FliW is a flagellar biosynthesis protein, here from the bacterial family Arcobacteraceae. Its site for this design combined hydrophobic side chains on strands and loops with scattered polar and charged groups.

The target sequence, possibly a single domain: MYKVVLPILGFENVETLEIEKLDDLMSFLILGEKTKMSVVNIDGLSKVSFDFQIDEDVLEKLKIKSRDDFNIYFSVVSQNPVEYSIINLVSPIFINEKEKLIGQYVTSEKVEPYLASINKCSTIQ

The starting design, an 84-residue helical minibinder: MSEYQRFGRAMRKLLERVPNVTPEQKRRIDEYLKKFADDTITVEDMEEFIELLKEILEANPGDQYLTTVIAMVALLRMIKKAEQ

Every structure and binding change below was computed, not measured. Each candidate mutated the working design, meaning the best one so far.

## Candidate 1: A10S and I70A

After A10S and I70A, the binder showed a large gain in predicted affinity over the start. On helix 1, A10 had only grazed FliW, whereas serine hydrogen-bonded to target D23. On helix 4, I70 had lacked a stable partner, whereas alanine rested against target V82. Binder I50 also reached target E83. Either mutation could have driven the gain, and both entered the working design.

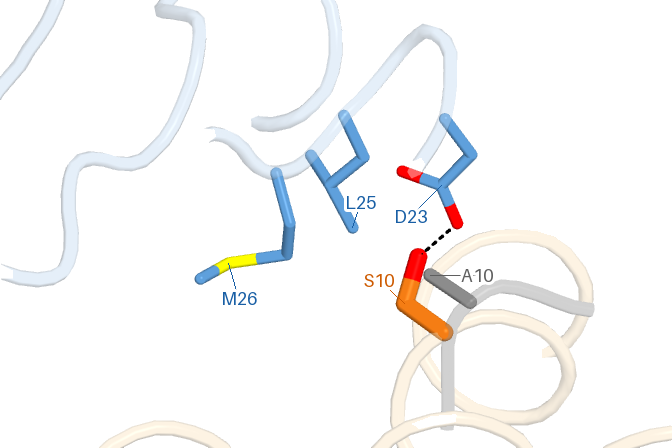
A10S beside target D23, L25 and M26, with the old side chain gray, the new one orange and target residues blue. These views use one predicted model apiece and draw its polar contacts as dashes; the discussion ignores those that don't recur across predictions.

## Candidate 2: E3A and A70V

Predicted affinity was compromised by E3A and A70V. Position 3 traded a hydrogen bond to target S46 and contact with K47 for contact with L45. Valine added target E83 to its neighbors, but the binder shifted, pulling its F7 off target V40 and L45, which may have outweighed the new packing.

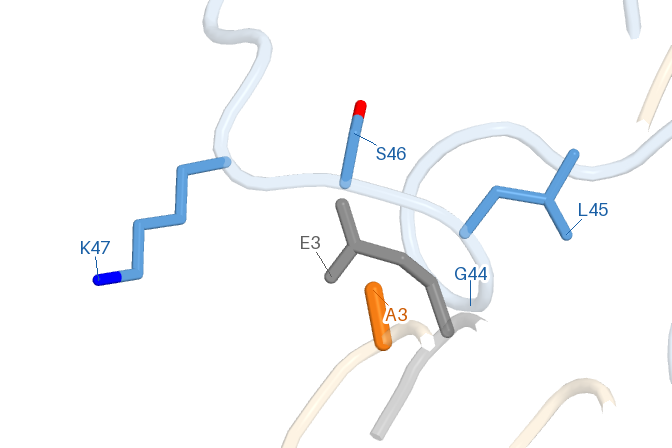
E3A near target L45, S46 and K47.

## Candidate 3: S10W and Q64W

Placed in the working design, S10W and Q64W shifted modelled binding sharply for the worse. The tryptophans gave up hydrogen bonds to target D23 and the K36 backbone, settling around V40 and F28 respectively. The binder docked differently, suggesting that the original arrangement could not house so much bulk.

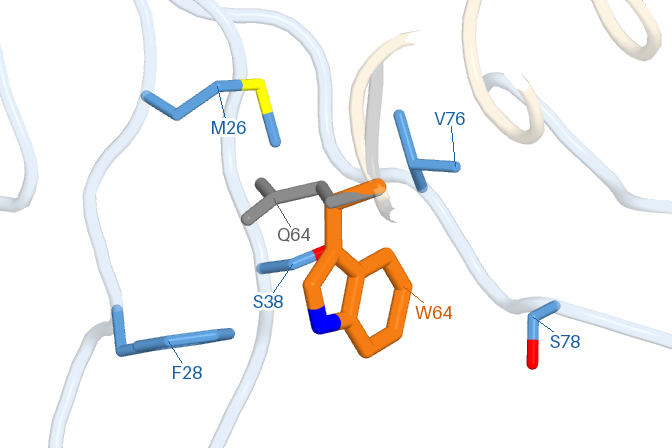
Q64W near target M26, F28, S38 and S78, with the old binder overlaid on the new pose.

## Candidate 4: L14T and T68D

For L14T with T68D, the computed result was a large loss in binding. Helix 1's L14 had lain against target L22 and F28, while threonine hydrogen-bonded to D23 instead. On helix 4, aspartate kept T68's hydrogen bond to target S38 but put a charge against hydrophobic M26. Either change could have displaced the binder.

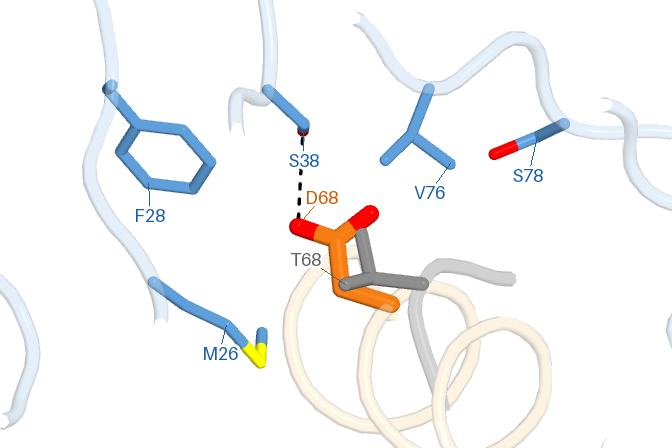
T68D among target M26, F28 and S38.

## Candidate 5: T68V and M78I

With T68V and M78I, the complex was predicted to be far less stable. Valine resembles threonine without the hydroxyl, and it lost the hydrogen bond to target S38 and most contact with M26. Farther along helix 4, position 78 moved from target L115 to I118.

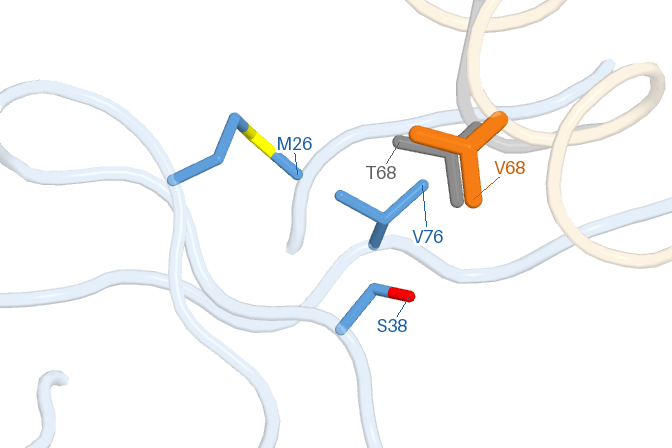
T68V beside target M26, S38 and V76.

## Candidate 6: F7V and T68Y

The computed verdict on F7V and T68Y was much worse binding. F7 had spanned target L25, V40 and L45, but valine reached only L25. Tyrosine hydrogen-bonded to the target's V39 backbone instead of S38, and the binder moved. Shrinking one contact while enlarging another probably spoiled the fit.

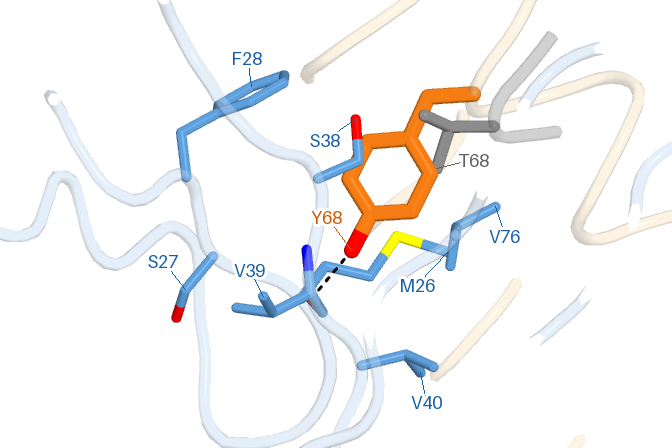
T68Y among target M26, F28, S38 and V39.

## Candidate 7: R6H and Y65V

After R6H and Y65V, predicted affinity roughly matched the working design's, and neither was kept. R6 had only skimmed FliW, and histidine found no lasting partner. Position 65 exchanged target F28 for M26 as the binder shifted, perhaps an even hydrophobic trade.

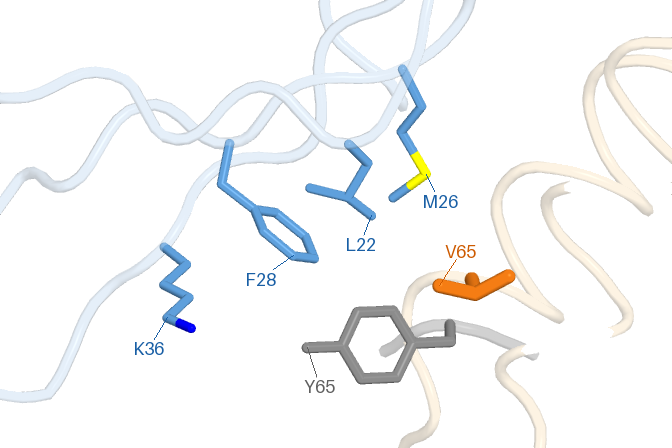
Y65V near target M26 and F28.

## Candidate 8: K13R and E83R

Predicted affinity was essentially unaltered by binder mutations K13R and E83R. At 13, arginine preserved the positive charge, the salt bridge to target D23 and the contact with L22. At 83, it broke a salt bridge to target K47, apparently at little cost.

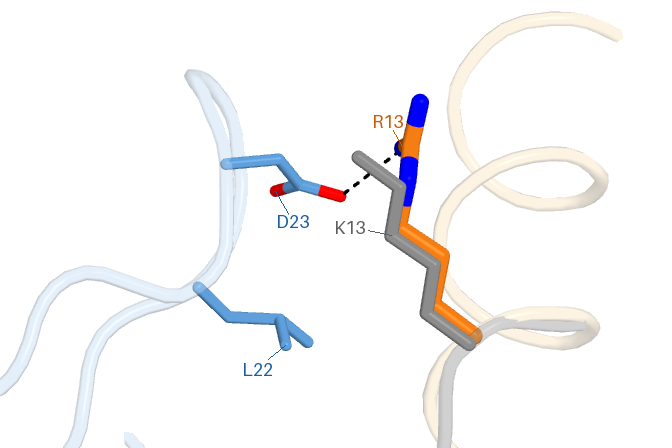
K13R beside target L22 and D23.

## Candidate 9: M78I

On its own, M78I left modelled binding about where it was. The side chain again swapped one hydrophobic partner, target L115, for another, I118. This pointed to T68V as the likely cause of candidate 5's loss.

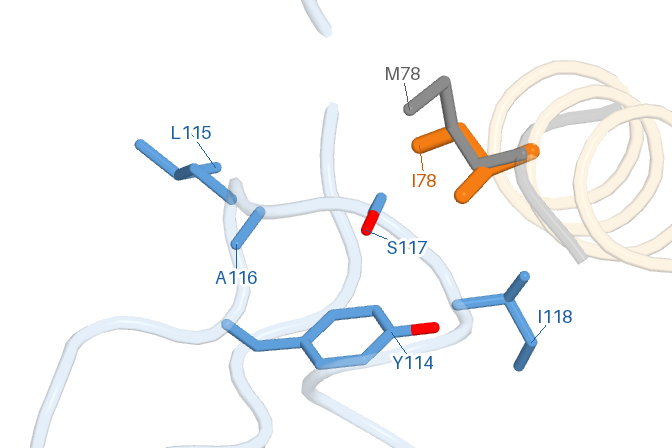
M78I near target L115 and I118.

## Candidate 10: F7M

For F7M, computed binding was on a par with the working design's. Methionine lost target V40 but still reached L25 and L45, suggesting that a long hydrophobic chain could stand in for the ring. The working design kept F7.

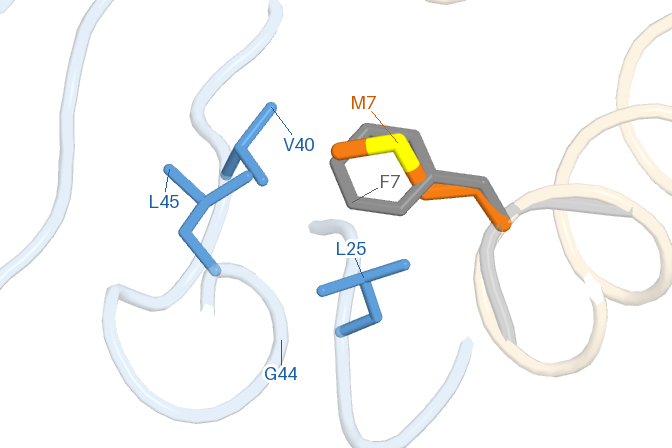
F7M among target L25, V40 and L45.

## Candidate 11: R6E and Y65W

With R6E and Y65W, the complex was expected to be far less stable. R6 had sat near target D43, and Y65 against target F28. Charge repulsion or crowding was conceivable, but the binder could not be placed reliably, so no contacts explained the loss.

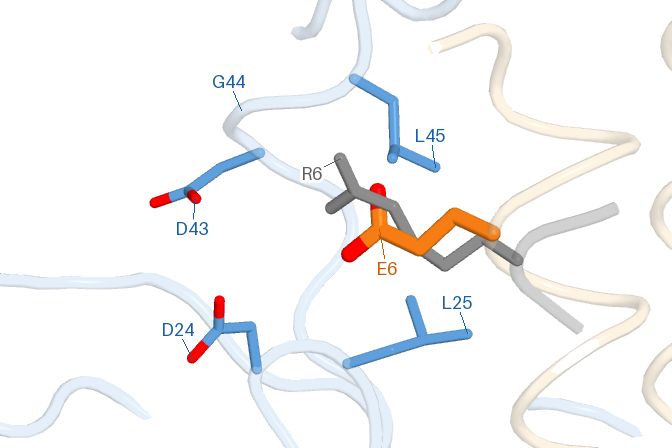
R6E with target L25, D43 and G44.

## Candidate 12: L14K and R17W

Predicted binding worsened greatly with L14K and R17W. Lysine left target L22 and F28 for D23, while tryptophan lost R17's salt bridge to target E20 and found no replacement. The binder slid, and its F7 lost target V40 and L45. Weaker hydrophobic packing along helix 1 plausibly contributed.

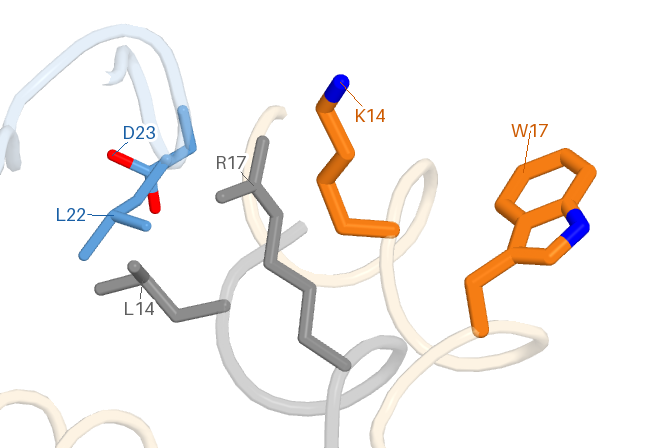
L14K and R17W with target L22 and D23, the old binder overlaid on the new pose.

## Candidate 13: R6K and L14H

Introducing R6K and L14H moved modelled binding steeply downward. Position 6 stayed marginal. Histidine held target L22 and hydrogen-bonded to its backbone but lost F28, while binder K13 lost its salt bridge. Every polar replacement for L14 had given up target F28, although none was tested alone.

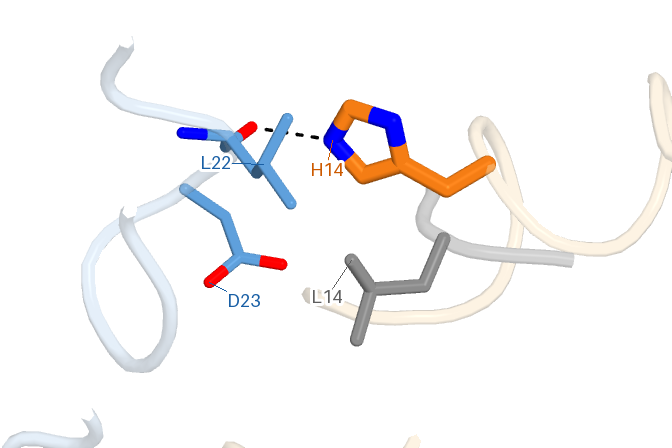
L14H near target L22 and D23, with the old binder overlaid on the new pose.

## Candidate 14: T67D and M78R

For T67D with M78R, the computed result was a gain in binding. Where methionine had touched target L115, arginine lay against I118 and hydrogen-bonded to the target backbone at E83 and S85. Position 67 kept target S78 but released V82 as the binder shifted. Arginine's long reach and hydrogen-bond donors offered a plausible explanation, though its effect was not isolated. Both mutations joined the working design.

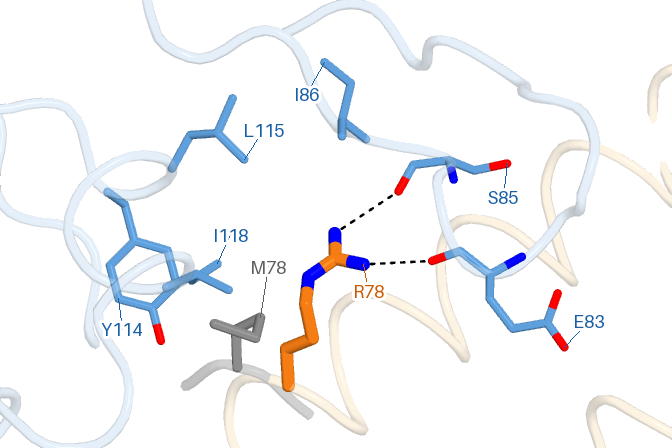
M78R among target E83, S85, L115 and I118.

## Candidate 15: K13S

Once the binder acquired K13S, the complex was predicted to be less stable. Lysine had lain along target L22 and formed a salt bridge with D23. Short, neutral serine did neither. Given that arginine had been tolerated, length and positive charge seemed to matter here.

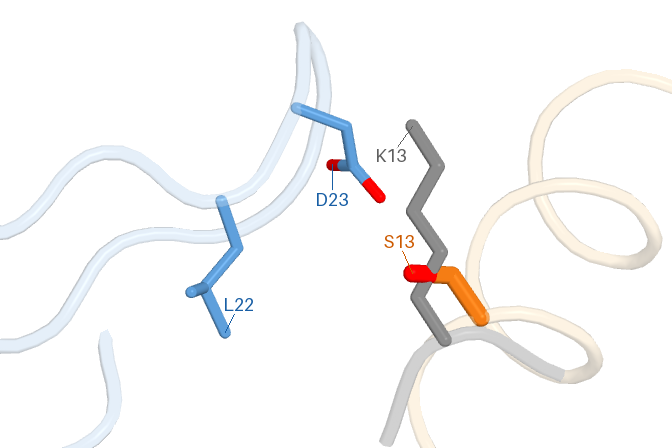
K13S beside target L22 and D23.

## Candidate 16: L75I

The computed verdict on L75I was improved binding. On helix 4, leucine had contacted only target I87, whereas isoleucine met S85, I86 and I87. Branching closer to the backbone apparently suited this loop. Binder F7 and L14 also gained contact with target M26, and the mutation was carried forward.

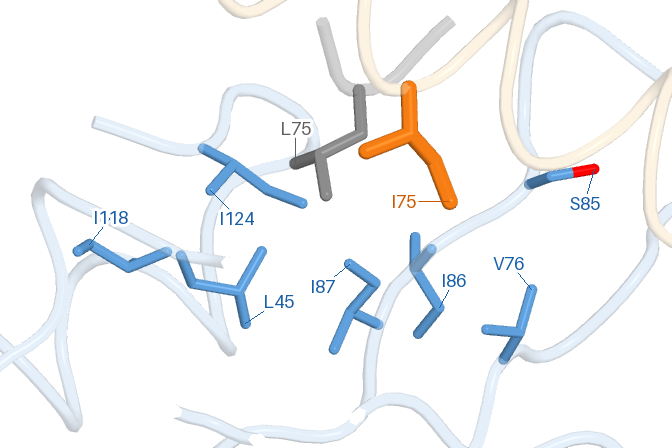
L75I beside target S85, I86 and I87.

## Candidate 17: Q64A and Y65F

After Q64A and Y65F, the binder lost predicted affinity. In the working design, Q64 hydrogen-bonded to the target backbone at K34 and K36, and Y65 to target E20 and K36. Both replacements touched target F28 but lacked the polar groups for those bonds, and packing apparently did not compensate.

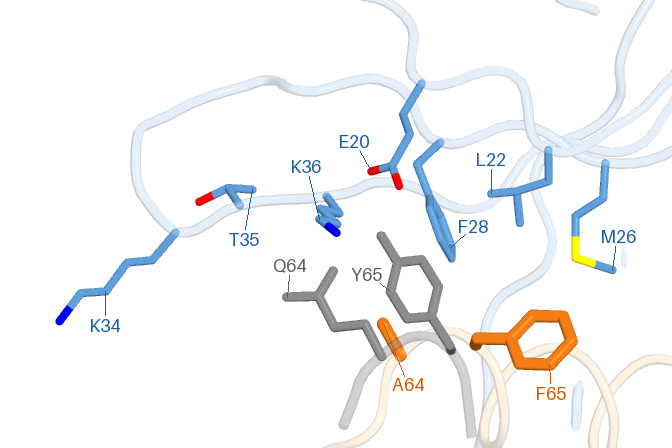
Q64A and Y65F near target E20, F28, K34 and K36.

## Candidate 18: R17Q and E51L

Predicted affinity was about unchanged with R17Q and E51L, so neither was kept. Glutamine lost the salt bridge to target E20, while leucine on helix 3 removed a negative charge near target E83. Neither made a lasting contact. The effects may have cancelled, or both may have been small.

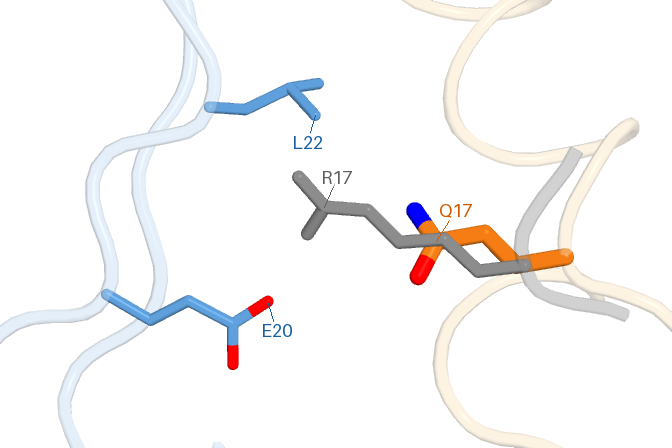
R17Q near target E20 and L22.

## What FliW wants from a binder

The best design was candidate 16, carrying A10S, T67D, I70A, L75I and M78R. It was predicted to bind far better than the start, with a confidently modelled interface.

Its sequence: MSEYQRFGRSMRKLLERVPNVTPEQKRRIDEYLKKFADDTITVEDMEEFIELLKEILEANPGDQYLDTVAAMVAILRRIKKAEQ

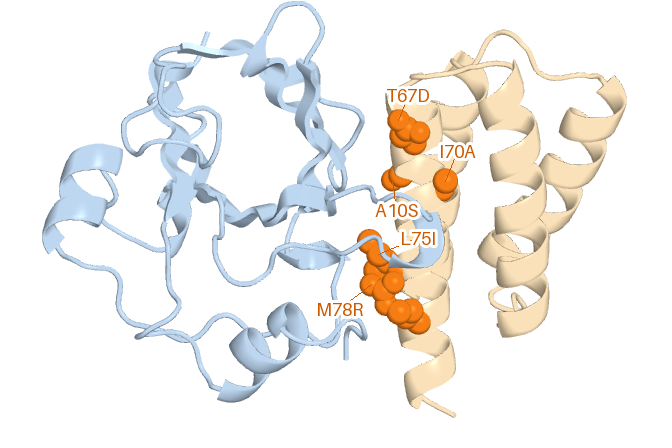
The final complex, with the target pale blue, the binder pale orange and side chains changed from the start as orange spheres.

Helices 1 and 4 carried the interface. On helix 1, the predictions favored a large hydrophobic residue at 7 for target L25 and L45, leucine at 14 for target L22 and F28, and a long positive side chain at 13 for target D23. Serine at 10 was favored together with alanine at 70.

On helix 4, they favored threonine at 68 for target S38, isoleucine at 75 for the target's S85 to I87 loop, and arginine at 78 paired with aspartate at 67. Hydrogen-bonding groups at 64 and 65 looked worth keeping in the final arrangement.

The predictions argued against polar residues at 14, a short side chain at 13 and any of the tested replacements for T68. Every candidate that introduced tryptophan also fared far worse, though always with a second mutation present.